# Nanobody mutations against a Parcubacteria trigger factor domain

The target is a trigger factor C-terminal domain-containing protein from the Parcubacteria group.

Target sequence: MSQKEVIQQFVDELIKQASLDDLPGELLDEQKKNLLAEVERRLGLAVARHLEGEDLDELSRLLETEDIETETLLEFFRSKVANFDELVKETLTKFATEFLQSFPAEIKV

Starting nanobody, numbered sequentially along the chain: EVQLVESGGGLVQPGGSLRLSCAASGRYFEEYIAGWFRQAPGKGRELVASITGIGRNTYYPDSVEGRFTISRDNAKRMVYLQMNSLRAEDTAVYYCAALGLGFLRGAKRYWGQGTQVTVSS

Structure prediction before any mutation:
């Protein structure tokens, strides 16, 4: 399962757990888009905190080309972050906990 | 989306000092890696300092280490470059940059318009 598929399934599950899956289609699509953007931001931040001086210089050189490929960037992250998959899992778990605590149990009701 | 505006450039004698400022706008500035690049005539841009958002980890290439200091004030959305012991070879246009990691959405680098620093007798 690709990282993209993992994150999409995670967002879909959060929508269900927060009882937001009954929203009208336009509002549901907007919520999924916003949630995906927030998850992506949190994952990017988690990775950035594990980068050190030489890693930042190397990353800056990779980004001198416009529109670096997503797979190239992920390979760089995996090479620099020990236990990368665990970092992703921990970040998603923490995000889910914080997200669900912000919604009342009866938000649909 | 981040917008960056530099200030503080100018003419200075060798051995002198300048402090560059970069005002940032946009949500989540405190999460971006910030940096300063410089570009001398006929050369590519080179990184001269970077600083992470919350962790405050810094990086300097050998050419400026010990002379330049990057700092940031996340509450004011400011990034600073203190340049001491300036040399003629430090003459360049200095650019503020911000780097946002979007994970699967890639990475985005934002540039200011640049500020000229000239070190001359």
């Amino acid at each position: 399962m690709s990282q993209k598929e993992v994150i999409q399934q995670f967002v879909d599950e959060l929508i269900k757990q927060a009882s937001l899956d009954d929203l009208p289609g336009e509002l549901l699509d907007e919520q999924k888009k916003n949630l995906l953007a927030e998850v992506e931001r949190r994952l990017g931040l988690a990775v950035a905190r594990h980068l050190e001086g030489e890693d930042l210089d190397e990353l800056s050189r990779l980004l001198e080309t416009e529109d670096i490929e997503t797979e190239t960037l992920l390979e760089f992250f995996r090479s620099k972050v020990a236990n990368f998959d665990e970092l992703v899992k921990e970040t998603l778990t923490k995000f889910a906990t914080e997200f669900l605590q912000s919604f009342p149990a009866e938000i649909k009701v | 989306e981040v917008q960056l505006v530099e200030s503080g450039g100018g003419l200075v004698q060798p051995g002198g000092s300048l402090r560059l400022s970069c005002a940032a706008s946009g949500r989540y500035f405190e999460e971006y890696i910030a940096g300063w690049f410089r570009q001398a005539p006929g050369k590519g841009r080179e990184l001269v300092a970077s600083i992470t958002g919350i962790g405050r980890n810094t990086y300097y290439p050998d050419s400026v280490e010990g002379r330049f200091t990057i700092s940031r004030d996340n509450a004011k959305r400011m990034v600073y470059l203190q340049m001491n012991s300036l040399r003629a070879e430090d003459t360049a246009v200095y650019y503020c940059a911000a780097l946002g990691l979007g994970f699967l959405r890639g990475a985005k680098r934002y540039w200011g318009q640049g500020t000229q620093v000239t070190v001359s007798s």

The structures and binding effects described here, however believable, are computed rather than measured.

## Round 1: Y28K and T52I

What happens when the binder takes Y28K in CDR1 and T52I in CDR2? The starting design has no reliable placement on the target, so neither old residue has known partners. Predicted affinity decreases. The variant is equally unsettled, leaving no contacts to explain why.

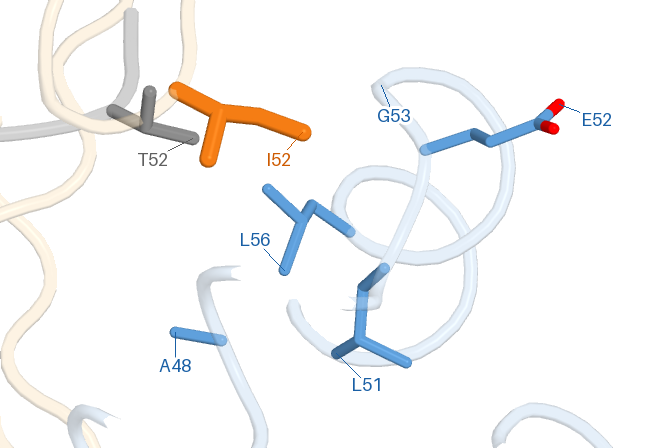
Binder mutation T52I with target A48, L51, E52, G53 and L56; close-ups show old side chains in gray, new ones in orange and target residues in blue. Dashes in these pictures mark polar contacts in a single prediction; some don't hold up in repeat predictions, and the text doesn't count them.

## Round 2: L101N

How does a polar asparagine compare with the binder's CDR3 leucine 101, whose partners are unknown? L101N decreases predicted affinity. The placement stays uncertain, though losing hydrophobic surface is a possible cause.

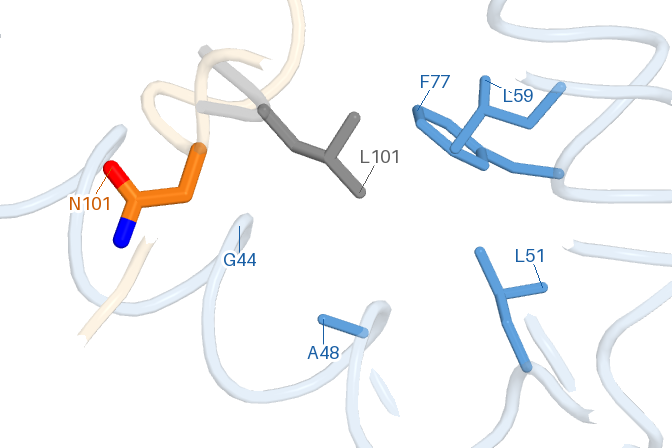
L101N with target G44, A48, L51, L59 and F77.

## Round 3: L101V and L104H

What if two binder leucines, neither with established contacts, become a shorter valine and a polar histidine? Predicted affinity decreases. No trustworthy complex emerges, and the two effects cannot be separated.

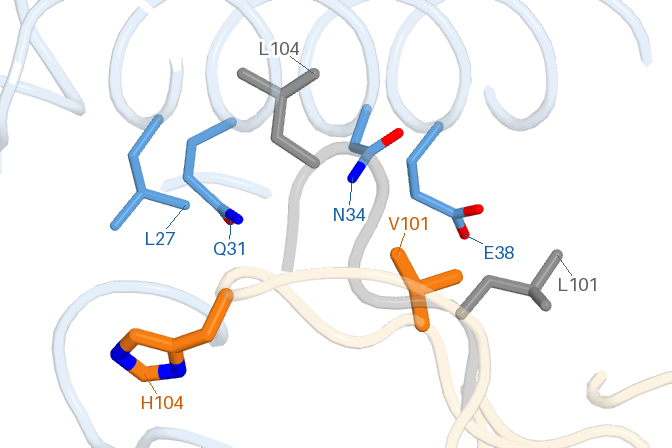
L101V and L104H with target L27, Q31, N34 and E38, the old binder overlaid on the new pose.

## Round 4: Y59P and R109L

Does it matter if the binder trades a CDR2 ring and a CDR3 charge, both without known partners, for proline and leucine? Predicted affinity is essentially unchanged. The variant also lacks a dependable placement, and the starting design remains the current lead.

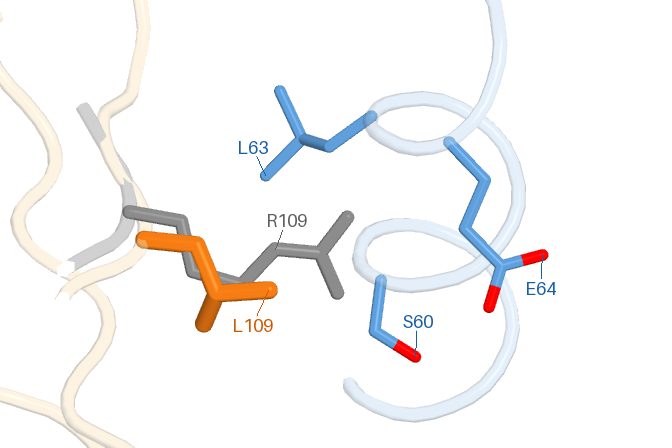
R109L with target S60, L63 and E64.

## Round 5: R105Y and G106D

What follows from removing a positive charge and adding a negative one at neighboring CDR3 positions with no assigned contacts? The pair decreases predicted affinity. With the binder's position still in doubt, the cause is unclear.

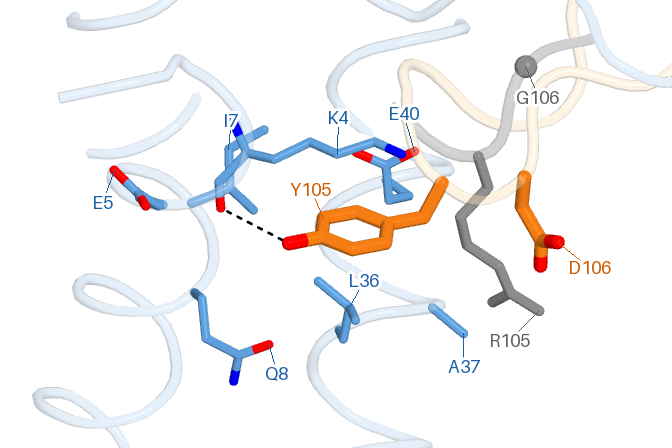
R105Y and G106D with target K4, E5, I7, Q8, L36, A37 and E40.

## Round 6: L104N

How does the binder respond when L104 alone, its partners undefined, becomes asparagine? Predicted affinity decreases. No reliable contacts appear, but as in round 3, a polar group replaces this leucine, suggesting that its hydrophobicity matters.

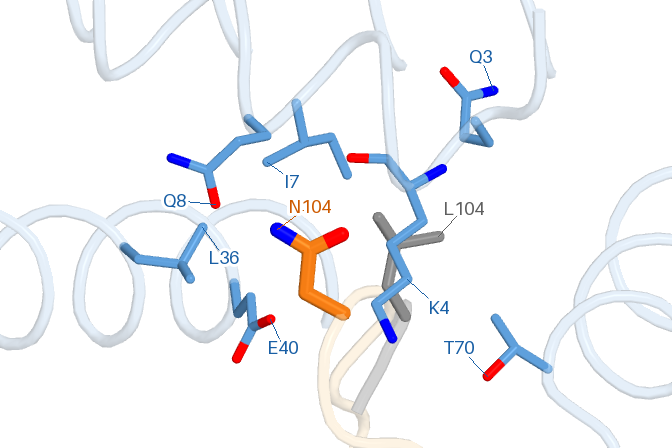
L104N with target Q3, K4, I7, Q8, L36, E40 and T70.

## Round 7: G102R and R105L

What if CDR3 gains an arginine at 102 and swaps the one at 105 for leucine? Neither old residue has known contacts. Predicted affinity increases, and this variant becomes the current lead.

A credible complex now appears. Binder R102 lies against target R41, while binder L105 rests on target E40 and hydrogen-bonds to it through its own backbone. Replacing a flexible glycine may help organize the loop, but neither mutation can be credited alone.

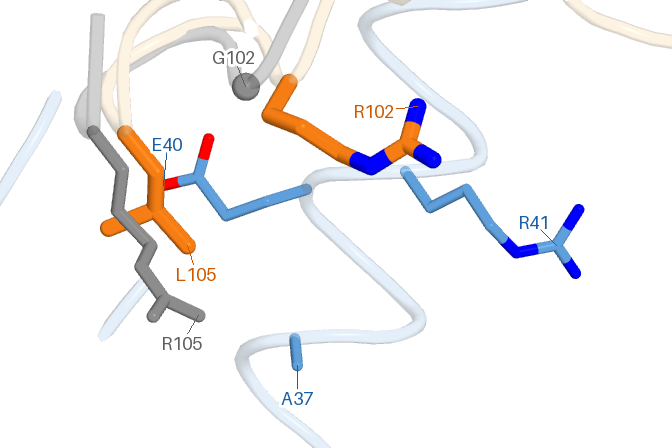
G102R and R105L with target A37, E40 and R41.

## Round 8: L99D

What does an acid do in place of binder L99, which contacts target L63? Predicted affinity increases greatly, and L99D joins the current lead.

D99 still meets L63. Elsewhere, binder E31 gains contact with target R41, and binder S50 and Y59 with target L56, while binder A107 loses its packing against L63. The local contact does not explain the gain; aspartate may favor a loop shape that seats the whole binder better.

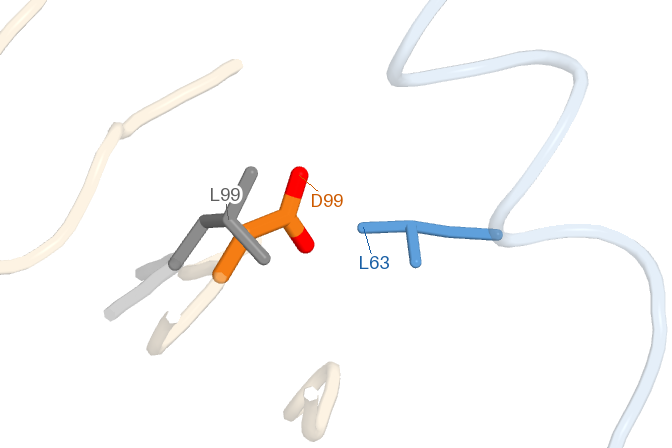
L99D with target L63.

## Round 9: N57Y and F103M

How do tyrosine at 57 and methionine at 103 fare? Binder N57 hydrogen-bonds to the backbone of target L51 and touches E52. Binder F103 sits among target I7, E40, L43, V47, L74, F77 and F84.

Predicted affinity decreases sharply, and the binder can no longer be placed reliably. Tyrosine may be too large to keep the hydrogen bond, or flexible methionine may fill the largely hydrophobic pocket less well than a ring.

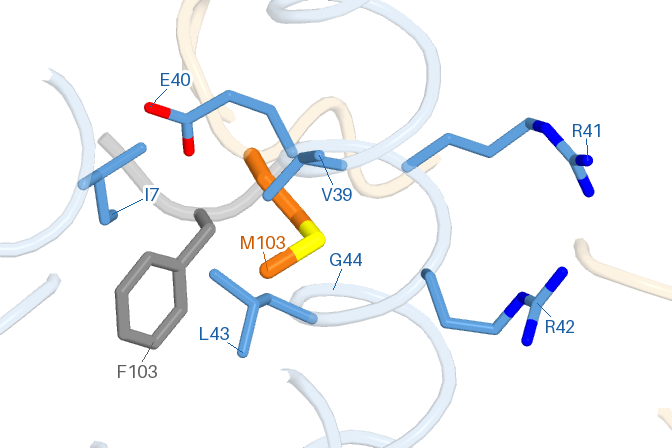
F103M with target I7 and V39 through G44, the variant overlaid on the earlier pose.

## Round 10: Y59H and L104F

What comes of a smaller ring at 59 and a new ring at 104? Binder Y59 covers target G53, E54, L56 and D57. Binder L104 contacts target Q3, K4, I7, E40, T70 and L74, and its backbone hydrogen-bonds to E40 and T70.

There is a large decrease in predicted affinity. The complex becomes uncertain, perhaps because histidine covers less surface or phenylalanine crowds the leucine's site.

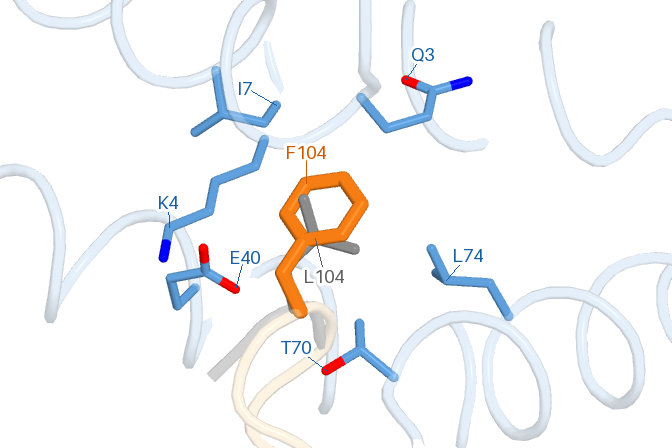
L104F with target Q3, K4, I7, E40, T70 and L74.

## Round 11: D99A and R102G

What if binder D99, touching target L63, and binder R102, touching target R41, both shrink? Predicted affinity decreases steeply. The defined placement disappears, consistent with one or both residues supporting the shape of CDR3.

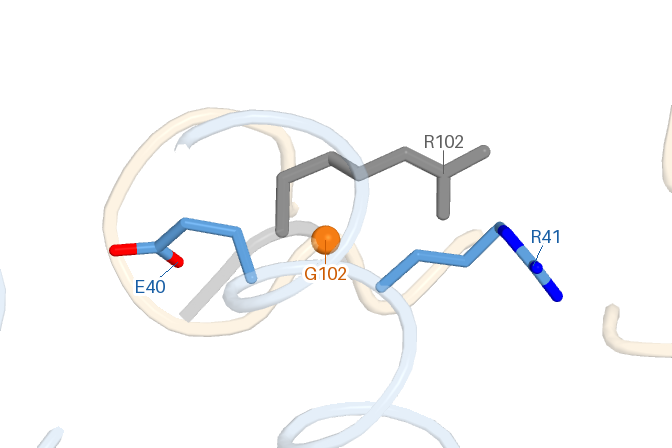
R102G with target E40 and R41.

## Round 12: Y59F and R109K

What do two conservative swaps do? Binder Y59 lies across target G53, E54, L56 and D57, and binder R109 hydrogen-bonds to both the side chain and backbone of target S60. Predicted affinity decreases greatly.

F59 keeps the same neighbors, but K109 loses the backbone bond. Binder L104 also loses its packing on target E40 and its bond to T70, and binder S50 leaves target L56. New contacts, binder L47 with target D57 and binder A107 with target L63, do not compensate. Arginine's branched tip may be needed to hold S60 both ways, although the missing tyrosine hydroxyl could also matter.

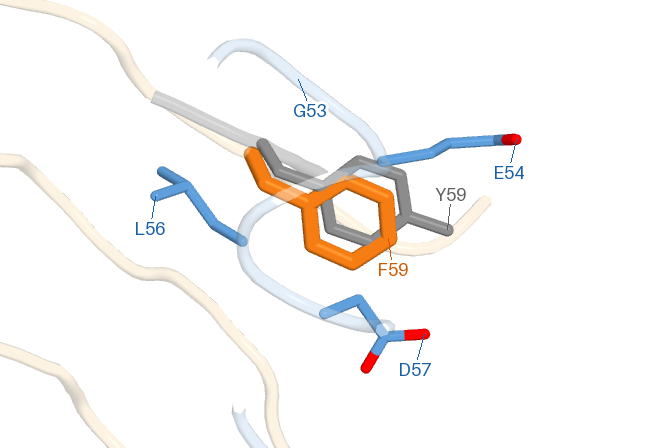
Y59F with target G53, E54, L56 and D57.

## Round 13: R102W and A107S

How does the binder take tryptophan for R102, which meets target R41, and serine for A107, which grazes target L63 and L73? A large decrease in predicted affinity follows. No dependable complex remains; the bulky ring or a hydroxyl beside two leucines could be responsible.

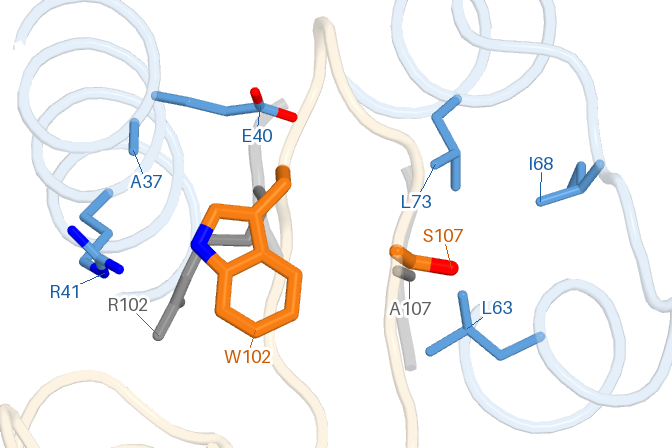
R102W and A107S with target A37, E40, R41, L63, I68 and L73.

## Round 14: F103L and G106P

What if leucine replaces binder F103 in its pocket, and proline replaces binder G106, which brushes target L73? Predicted affinity decreases sharply.

L103 keeps target L43, L74, F77 and F84 and gains a backbone hydrogen bond to E40, but no longer reaches I7 or V47. P106 makes no lasting contact. Binder R102 gains target E40, while binder L104 loses packing with target T70 and L74, and binder R109 loses its bond to the S60 backbone. An underfilled pocket or a proline-distorted loop would fit these changes.

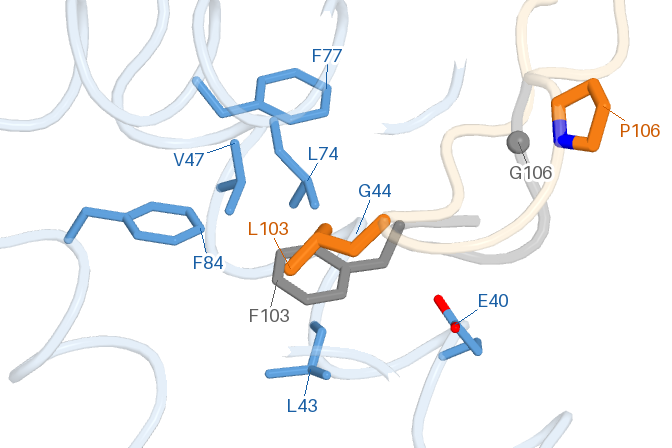
F103L and G106P with target E40, L43, G44, V47, L74, F77 and F84.

## Round 15: I33W and L101R

What do longer side chains do at binder I33, which contacts target L56, and binder L101, which contacts target G44, A48, L59 and F77? They decrease predicted affinity greatly. The placement turns unreliable, plausibly because tryptophan crowds the interface or arginine brings charge into a nonpolar patch.

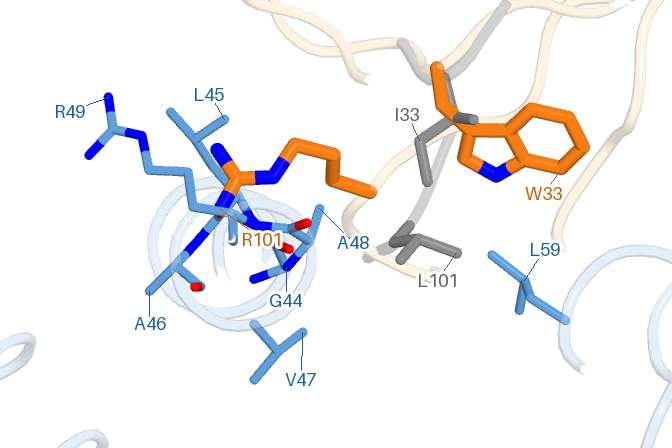
I33W and L101R with target G44 through R49 and L59, the variant overlaid on the earlier pose.

## Round 16: N57R and Y59V

How does CDR2 respond to arginine and valine? Binder N57 engages target L51 and E52, and binder Y59 spans target G53, E54, L56 and D57. Predicted affinity decreases steeply, with no credible complex left. Despite the nearby acids, arginine may not replace asparagine's short hydrogen bond, and valine offers less surface than tyrosine.

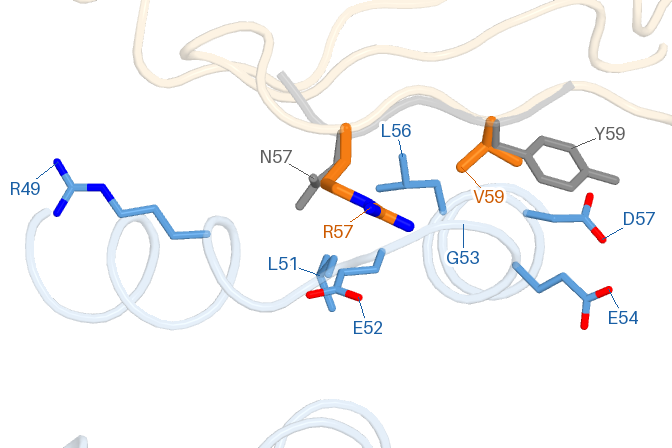
N57R and Y59V with target R49, L51, E52, G53, E54, L56 and D57, the variant overlaid on the earlier pose.

## Round 17: T58H and L101H

What about two histidines? Binder T58 only skims target G53 and L56, while binder L101 nestles against target G44, A48, L59 and F77. The result is a large decrease in predicted affinity.

H58 keeps the same faint contacts, and binder L47 gains target D57, but H101 merely brushes target R41, G44 and F77. Lost hydrophobic packing at 101 is the likelier cause, consistent with the decreases for every other replacement there.

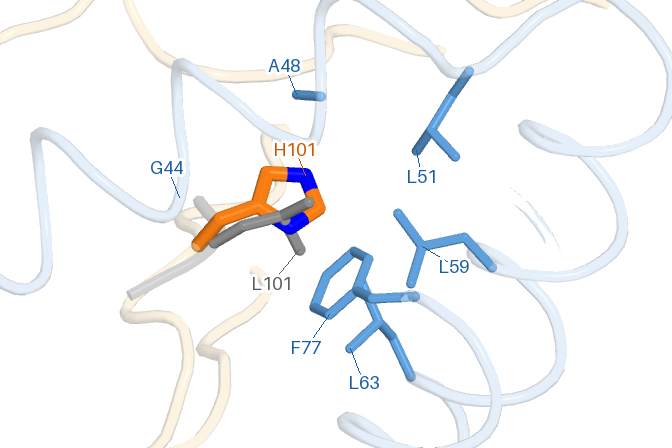
L101H with target G44, A48, L51, L59, L63 and F77.

## Round 18: Y28R and I54D

What happens when charges replace binder Y28, which rests on target R41, and binder I54, which rests on target L45 and R49? Predicted affinity increases, and both mutations enter the current lead.

R28 forms a salt bridge with target E38 and keeps contact with R41 despite their like charges. D54 only grazes R49, and binder E31 loses its packing against R41. The new salt bridge may drive the gain, and aspartate may complement R49, but neither mutation is tested alone.

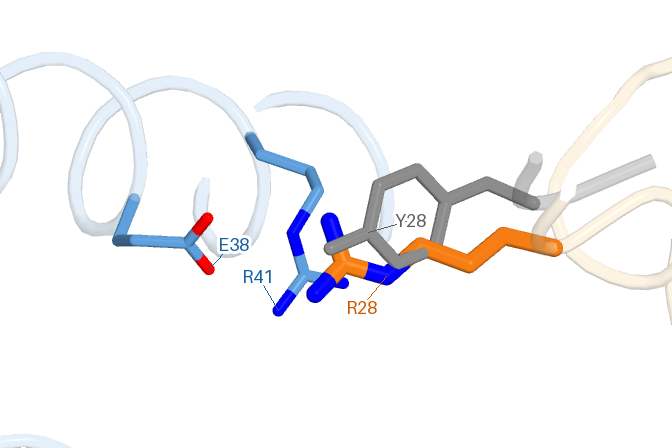
Y28R with target E38 and R41.

## Round 19: G106Y

What does a tyrosine do in place of binder G106, which lightly touches target L73? Predicted affinity decreases, so the current lead stands.

Y106 finds no stable partner. Binder L105 gains a backbone hydrogen bond to target E40 and binder A107 settles against L73, but binder I33, L101 and L104 lose target A48, G44 and I7, respectively. As with aspartate and proline here, losing glycine's flexibility may disturb the loop.

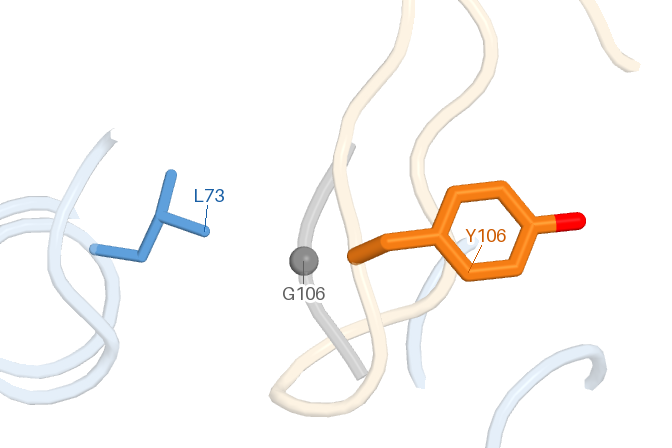
G106Y with target L73.

## The resulting design

The best design overall comes from round 18 and carries Y28R, I54D, L99D, G102R and R105L. Its predicted affinity is far above that of the start, and its interface is modelled with confidence.

Final sequence: EVQLVESGGGLVQPGGSLRLSCAASGRRFEEYIAGWFRQAPGKGRELVASITGDGRNTYYPDSVEGRFTISRDNAKRMVYLQMNSLRAEDTAVYYCAADGLRFLLGAKRYWGQGTQVTVSS

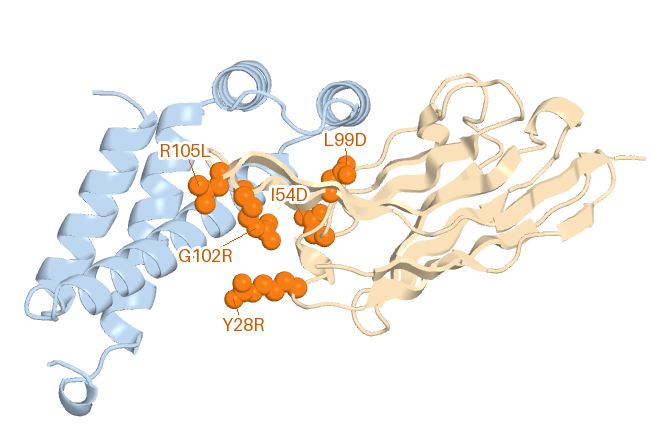
The whole final complex, with the target pale blue, the binder pale orange and side chains that differ from the start as orange spheres.

## What this target wants

The predictions favor a hydrophobic CDR3 core against the target's helices: binder L101 on target G44, A48, L59 and F77, binder F103 among target I7, L43, V47, F77 and F84, and binder L104 between target I7 and L74, with backbone bonds to E40 and T70. Around this core, they favor binder D99, the R102 and L105 pair, and a flexible G106.

At the edges, the modelled interface uses specific polar partners. Binder R28 and E31 form salt bridges with target E38 and R41, binder N57 bonds to the target L51 backbone, and binder R109 holds target S60. Binder I33, S50, T52 and Y59 surround target L56.

The predictions disfavor polar replacements at binder 101 and 104 and a large ring at 106. Variants that replace binder N57, Y59, F103 or R109 in the settled complex also lose predicted affinity, even with conservative swaps, although those paired mutations leave each position's share uncertain.